Mutations in a minibinder against a HIT family protein

The target is a HIT family protein with the sequence: MNCPFCTLPKERIVLSNSFGLVIRDGYPISPGHTLVIPHRHIGSFFELEPDERDSLFLLLEESKRGLDKEFQPDGYNIGINDGPSAGQTVPHLHIHLIPRYKYDQEDPRDGVRWIIPEKAKYWTS

The starting minibinder is: SEAEKKEAEELIKEFLKKLEEGSPEDAIEDVVKKLREKGSSTYVIHRVYPFVSKKLSDFSEKDLREFLKPLKKAMKENRERLKEEGFPPFN

Predicted starting complex, target first:
Amino acid sequence: MNCPFCTLPKERIVLSNSFGLVIRDGYPISPGHTLVIPHRHIGSFFELEPDERDSLFLLLEESKRGLDKEFQPDGYNIGINDGPSAGQTVPHLHIHLIPRYKYDQEDPRDGVRWIIPEKAKYWTS
Amino acid sequence: SEAEKKEAEELIKEFLKKLEEGSPEDAIEDVVKKLREKGSSTYVIHRVYPFVSKKLSDFSEKDLREFLKPLKKAMKENRERLKEEGFPPFN
Repeated sequence: MNCPFCTLPKERIVLSNSFGLVIRDGYPISPGHTLVIPHRHIGSFFELEPDERDSLFLLLEESKRGLDKEFQPDGYNIGINDGPSAGQTVPHLHIHLIPRYKYDQEDPRDGVRWIIPEKAKYWTS
Repeated sequence: SEAEKKEAEELIKEFLKKLEEGSPEDAIEDVVKKLREKGSSTYVIHRVYPFVSKKLSDFSEKDLREFLKPLKKAMKENRERLKEEGFPPFN
């Protein structure tokens, strides 16, 4: 199996628990960009068992607290590219935790909508 | 790494000293120059930007946007450097 998330070096791992682990993204879009990843090789968020899902959310919360302390961000975007049509390039689930900072975008409104840029804006000013 | 943490801390101290001696523009220009001269890593740049942004947060939105432009440019240059190095998409 050639999955990069199944073979992560231990030194890359920021946090881990029974069902998952946390790393910093190697090509971060913002300071502190973080990935929360299940140990099991599954591609979709909807394939998670309930205890796996709960475990990943605990890691997400713990990661956020650590990022708050280290970077003091002004907000977060949290997202999943679930499936190739949503842009998933590695078929192993990874939850993006992306810290945001004041004025890191000209207009940050409704950030998630910008995954389809031509349809994102619904306001006129 | 411990070396990167020390580098970031030193750059932050130098930024603060320059800010006390001059203007936000001068302090930011100085830290950006140092980041480039040292070839600072992604980690170092990503420690410096949030600190500067927070330190200057009492300025108006317009002023802060202007002050941060050179540092945002340095982050963009760093991202282009990472693309040239061929970083894996899962990172």

None of these binders has been made or assayed, so all structures and effects on binding are predictions.

Per the model, binding after P50A moves sharply upward relative to the starting binder. In binder helix 3, P50 rests against target P31 and Y101, whereas A50 sits against target F71 and Y101. Binder Y43 also gains contact with target E70, and binder Y49 with target P31. Proline strains helices, so alanine may let this one settle better against the target. This mutant becomes the parent sequence, on which further mutations are made.

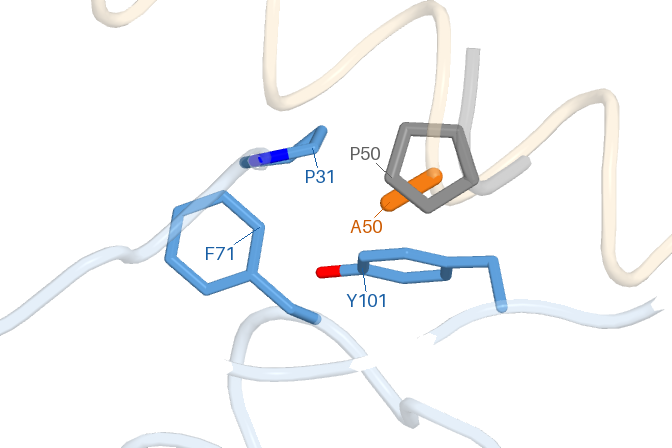
P50A, with the old side chain in gray, the new one in orange, and target P31, F71 and Y101 in blue. In every panel, a dashed line is a polar contact in that particular model; some don't hold up in repeat predictions, and the text doesn't count them.

The N91S change is predicted to be roughly neutral for binding. At the binder's C-terminus, the backbone of N91 hydrogen-bonds to target N81, while S91 only grazes target T89, H94 and H96. That bond seems to contribute little, and the parent sequence keeps N91.

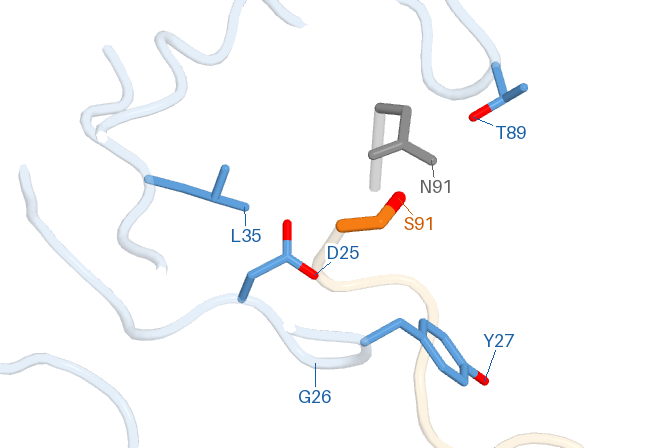
N91S, with the earlier binder overlaid on the new pose, near target D25, G26, Y27, L35 and T89.

Bottom line on G39K/R65K/M75L: much poorer predicted binding. In the parent's helix 4, R65 forms a salt bridge with target E106 and hydrogen-bonds to the target backbone at Y103, Q105 and E106, while M75 touches target P31. Binder loop residue G39 has no stable contact. The mutant cannot be reliably placed on the target and is dropped. Lysine may be unable to reproduce arginine's spread of hydrogen bonds, but the other mutations could also be responsible.

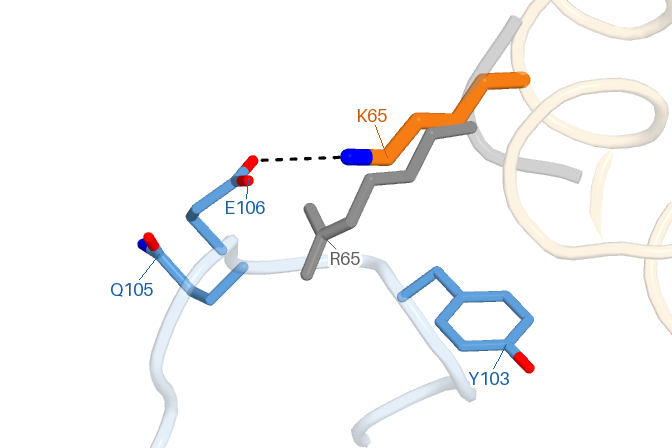
R65K beside target Y103, Q105 and E106.

Modelled binding after S53N/K83L/P88K moves upward relative to the parent sequence. In binder helix 3, S53 only brushes target Y101 and K102, while the longer N53 hydrogen-bonds to the K102 backbone. Binder L83 still leans on target Y27, and loop position 88 still skims it. Elsewhere, binder R79 gains a hydrogen bond to that tyrosine, and the backbone of binder N91 pairs with that of target T89 and V90. The new bonds plausibly help, though no single mutation can be credited. All three are carried forward.

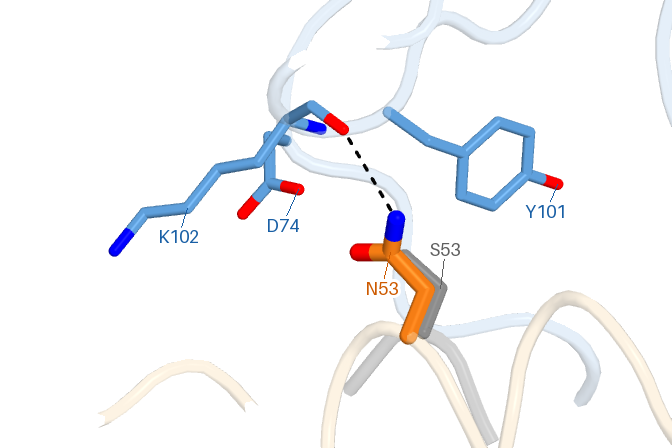
S53N beside target D74, Y101 and K102.

The I12Q change is about neutral for computed binding. Neither side chain at this position in binder helix 1 holds a contact with the target. The salt bridge from binder R65 to target E106 disappears, which suggests it is dispensable. The mutation is not kept.

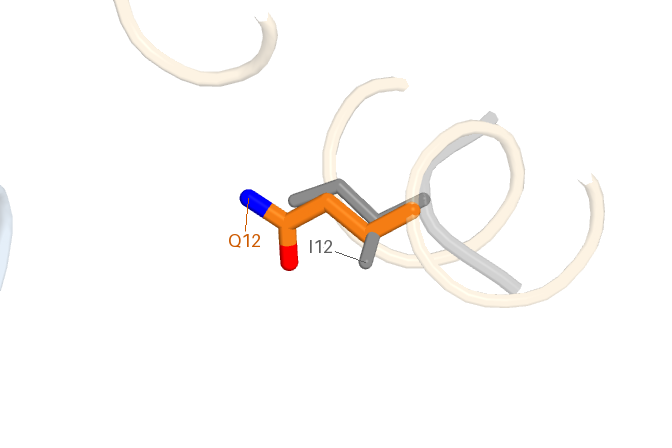
I12Q, with no target residue near enough to show.

Bottom line on K54P/E61M/L83V: far weaker predicted binding. In the parent sequence, K54 lies against target Q72 and pairs with the charge of target D74, E61 contacts target Y103, and L83 contacts target Y27. The mutant has no dependable modelled placement and is discarded. Proline would remove the salt bridge and could distort helix 3, although its effect is not isolated.

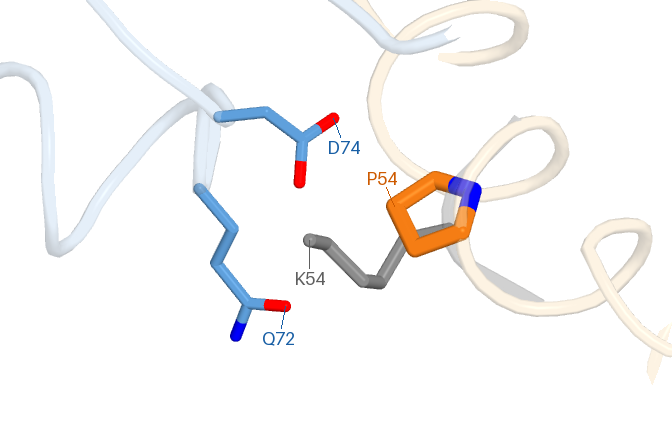
K54P, with the mutant overlaid on the parent's pose, beside target Q72 and D74.

Per the model, L64H moves binding upward from the parent sequence. Both leucine and histidine at this site in binder helix 4 lie against target Y103, so the contacts do not explain the gain. A flat, polar ring may simply suit the tyrosine better. H64 joins the parent sequence.

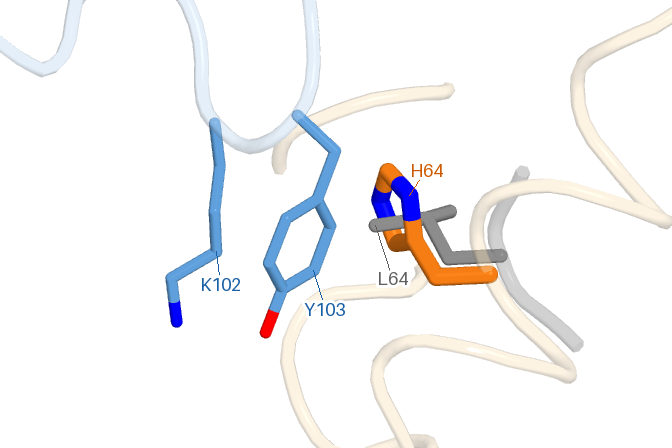
L64H beside target K102 and Y103.

The V52A change is expected to make little difference to binding. Although it lies in binder helix 3, position 52 makes no lasting target contact with either side chain. A new hydrogen bond from the backbone of binder S57 to target K102 brings no evident benefit, and V52 stays.

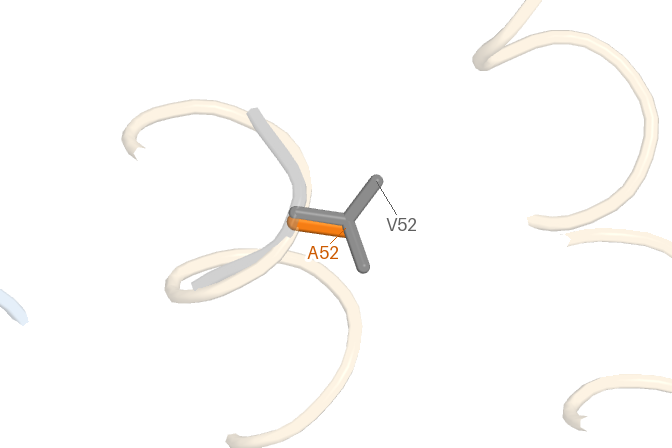
V52A, with no target residue within drawing range.

Bottom line on F87V/K88I/N91S: predicted binding essentially unaffected. In the binder's tail, V87 meets target Y27 more closely than F87 does, while I88 loses a faint contact with it. Binder S91 gives up the backbone pairing with target T89 and V90 for a hydrogen bond to target N81. Binder R47 and S57 add hydrogen bonds to target E70 and K102, respectively. Gains and losses may cancel, and the parent sequence stands.

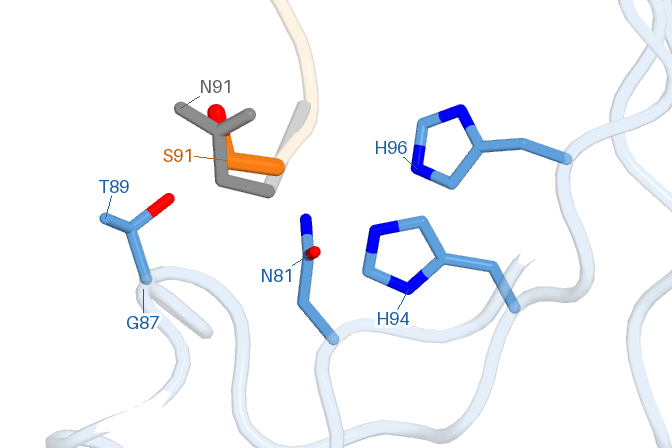
N91S beside target N81, G87, T89, H94 and H96.

Computed binding after E61H moves downward relative to the parent sequence. In binder helix 4, H61 keeps the contact with target Y103 and also reaches target E106. However, nearby binder R65 loses its hold on Y103 and its hydrogen bond to the backbone of target Q105. Glutamate may help position that arginine, one helical turn away, in a way histidine cannot. E61 is retained.

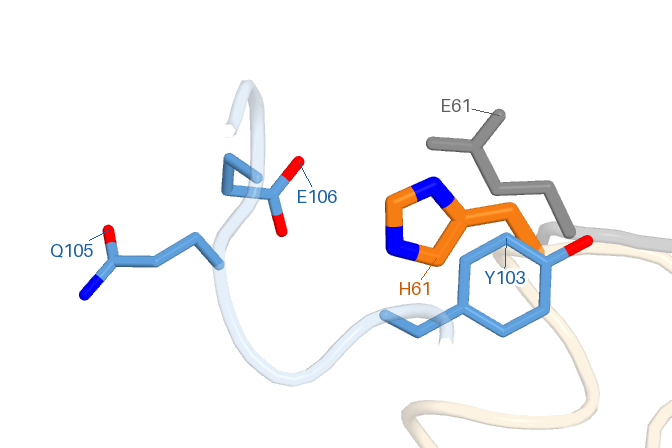
E61H beside target Y103, Q105 and E106.

The N53F change is predicted to hurt binding severely. Binder F53 presses against target Y101, K102 and Y103, but its ring cannot make asparagine's hydrogen bond to the K102 backbone. Binder Y43, Y49 and R65 lose packing against target E70, Y101 and Y103, respectively, which suggests the bulky ring unsettles the wider interface. New polar contacts from binder K5 and R47 to target E70 do not compensate, and the mutant is dropped.

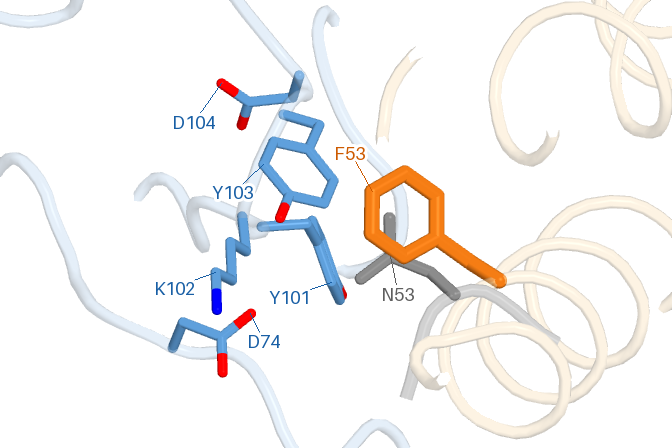
N53F beside target D74, Y101, K102, Y103 and D104.

Bottom line on K54Q/E61I/L82N: much poorer modelled binding. No trustworthy complex emerges, so only the parent's contacts offer clues. Binder Q54 lacks the charge that pairs with target D74, I61 replaces the glutamate beside target Y103, and N82 puts a polar group where leucine covers target Y27. Any of these could contribute, and none is kept.

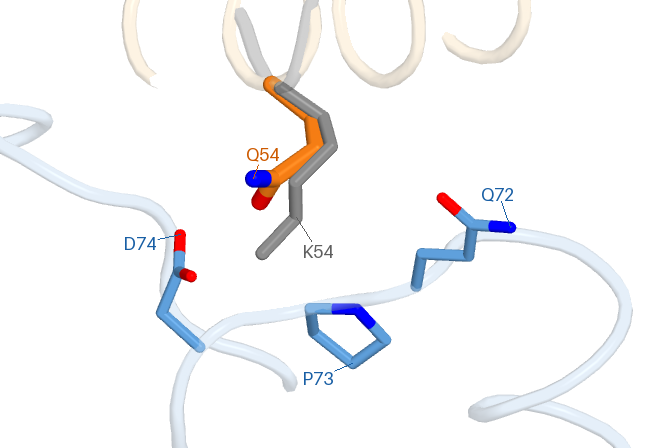
K54Q, with the mutant overlaid on the parent's pose, beside target Q72, P73 and D74.

Per the model, binding after K88I alone moves neither up nor down appreciably. Binder K88 only skims target Y27 and I88 makes no stable contact, so this loop side chain appears to matter little. The parent sequence keeps K88.

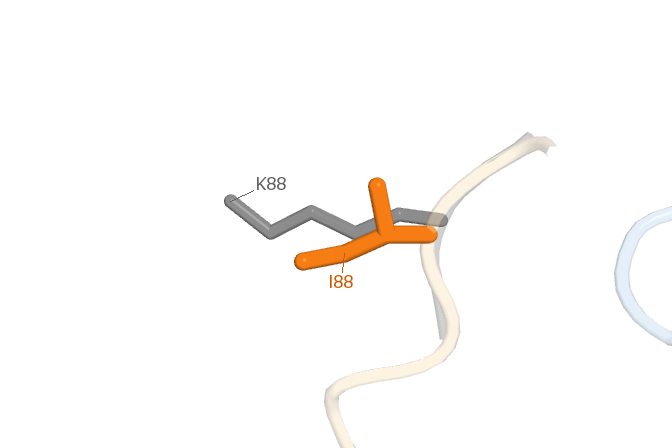
K88I, with no target residue close enough to appear.

The T42V/R47M/S57T change hurts predicted binding. Before and after, binder helix 3 positions 42 and 47 contact target P28 and F71, respectively, and loop position 57 just reaches target K102. These contacts leave the decline unexplained, and the mutant is set aside.

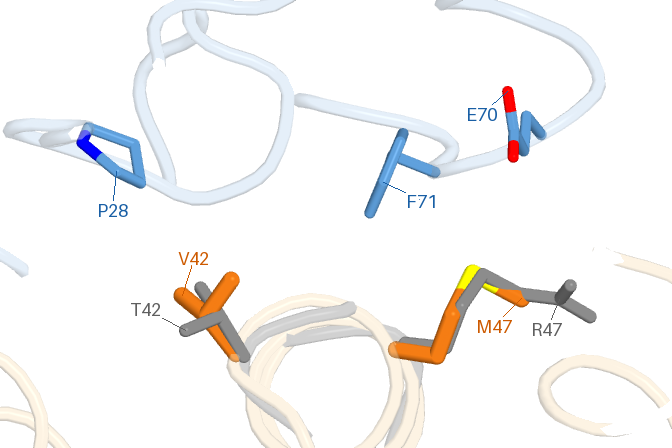
R47M and T42V beside target P28, E70 and F71.

Bottom line on K72H: computed binding about the same. In binder helix 4, K72 hydrogen-bonds to the backbone of target Y103, whereas H72 makes only glancing contact with target Y103 and D104. A bond from a flexible lysine may be worth little here. The parent sequence is unchanged.

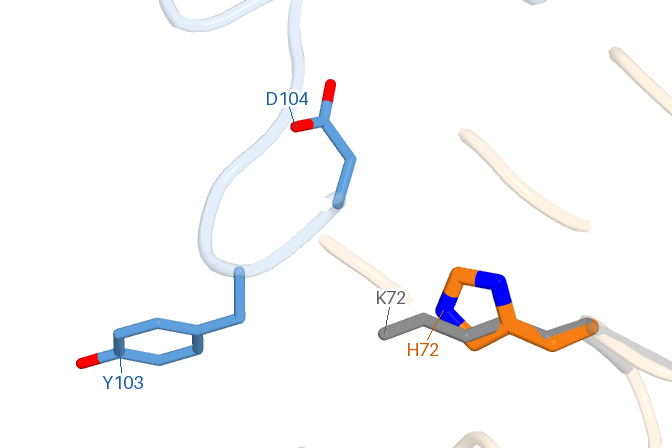
K72H beside target Y103 and D104.

Modelled binding after N53D moves steeply downward relative to the parent sequence. Binder D53 keeps the hydrogen bond to the backbone of target K102 but brings a negative charge close to target D74. Since aspartate and asparagine are nearly the same shape, repulsion is the likely cause. N53 stays.

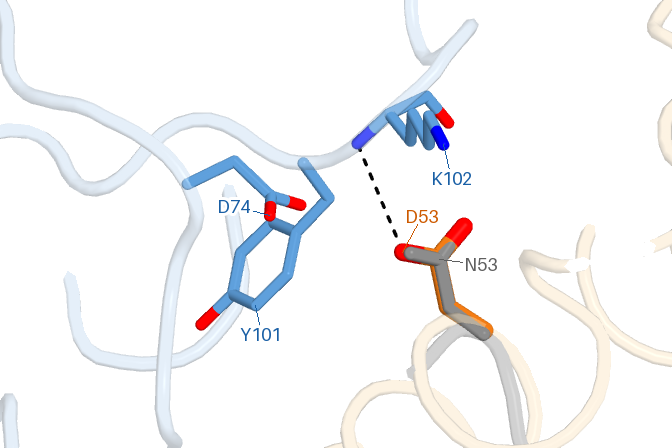
N53D beside target D74, Y101 and K102.

The best design is P50A/S53N/L64H/K83L/P88K, which has a confidently modelled interface and is predicted to bind far better than the starting binder: SEAEKKEAEELIKEFLKKLEEGSPEDAIEDVVKKLREKGSSTYVIHRVYAFVNKKLSDFSEKDHREFLKPLKKAMKENRERLLEEGFKPFN

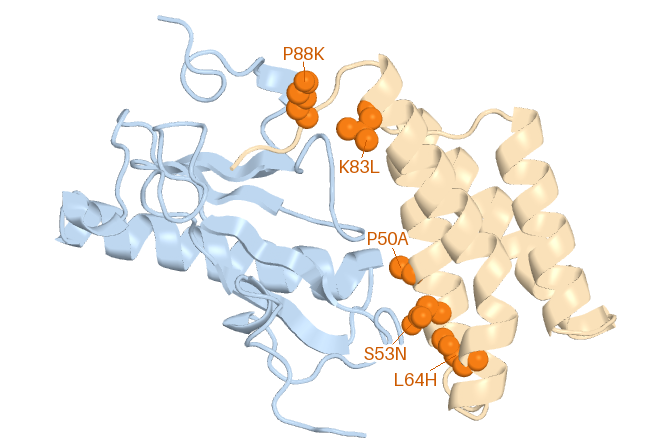
The final complex, with the target in pale blue, the binder in pale orange, and side chains that differ from the start as orange spheres.

The predictions favor a binder whose helices 3 and 4 cover the target's aromatic residues and prolines while hydrogen-bonding to its exposed loop backbone. In helix 3, they prefer alanine to proline at position 50, against target F71 and Y101, with binder Y43, H46 and Y49 extending the contact surface. Position 53 does best with a compact, neutral hydrogen-bonding side chain, asparagine, facing the backbone of target K102. In helix 4, glutamate at 61 and histidine at 64 are favored beside target Y103.

Binder K54 opposite target D74, R65 along the target's Y103 to E106 loop, and L82 and L83 on target Y27 also look worth keeping, though the evidence comes only from combined mutations. Binder positions 12, 52, 72, 88 and 91 tolerate the substitutions tried. The predictions argue most clearly against proline at 50, a bulky ring or negative charge at 53, and histidine in place of the glutamate at 61.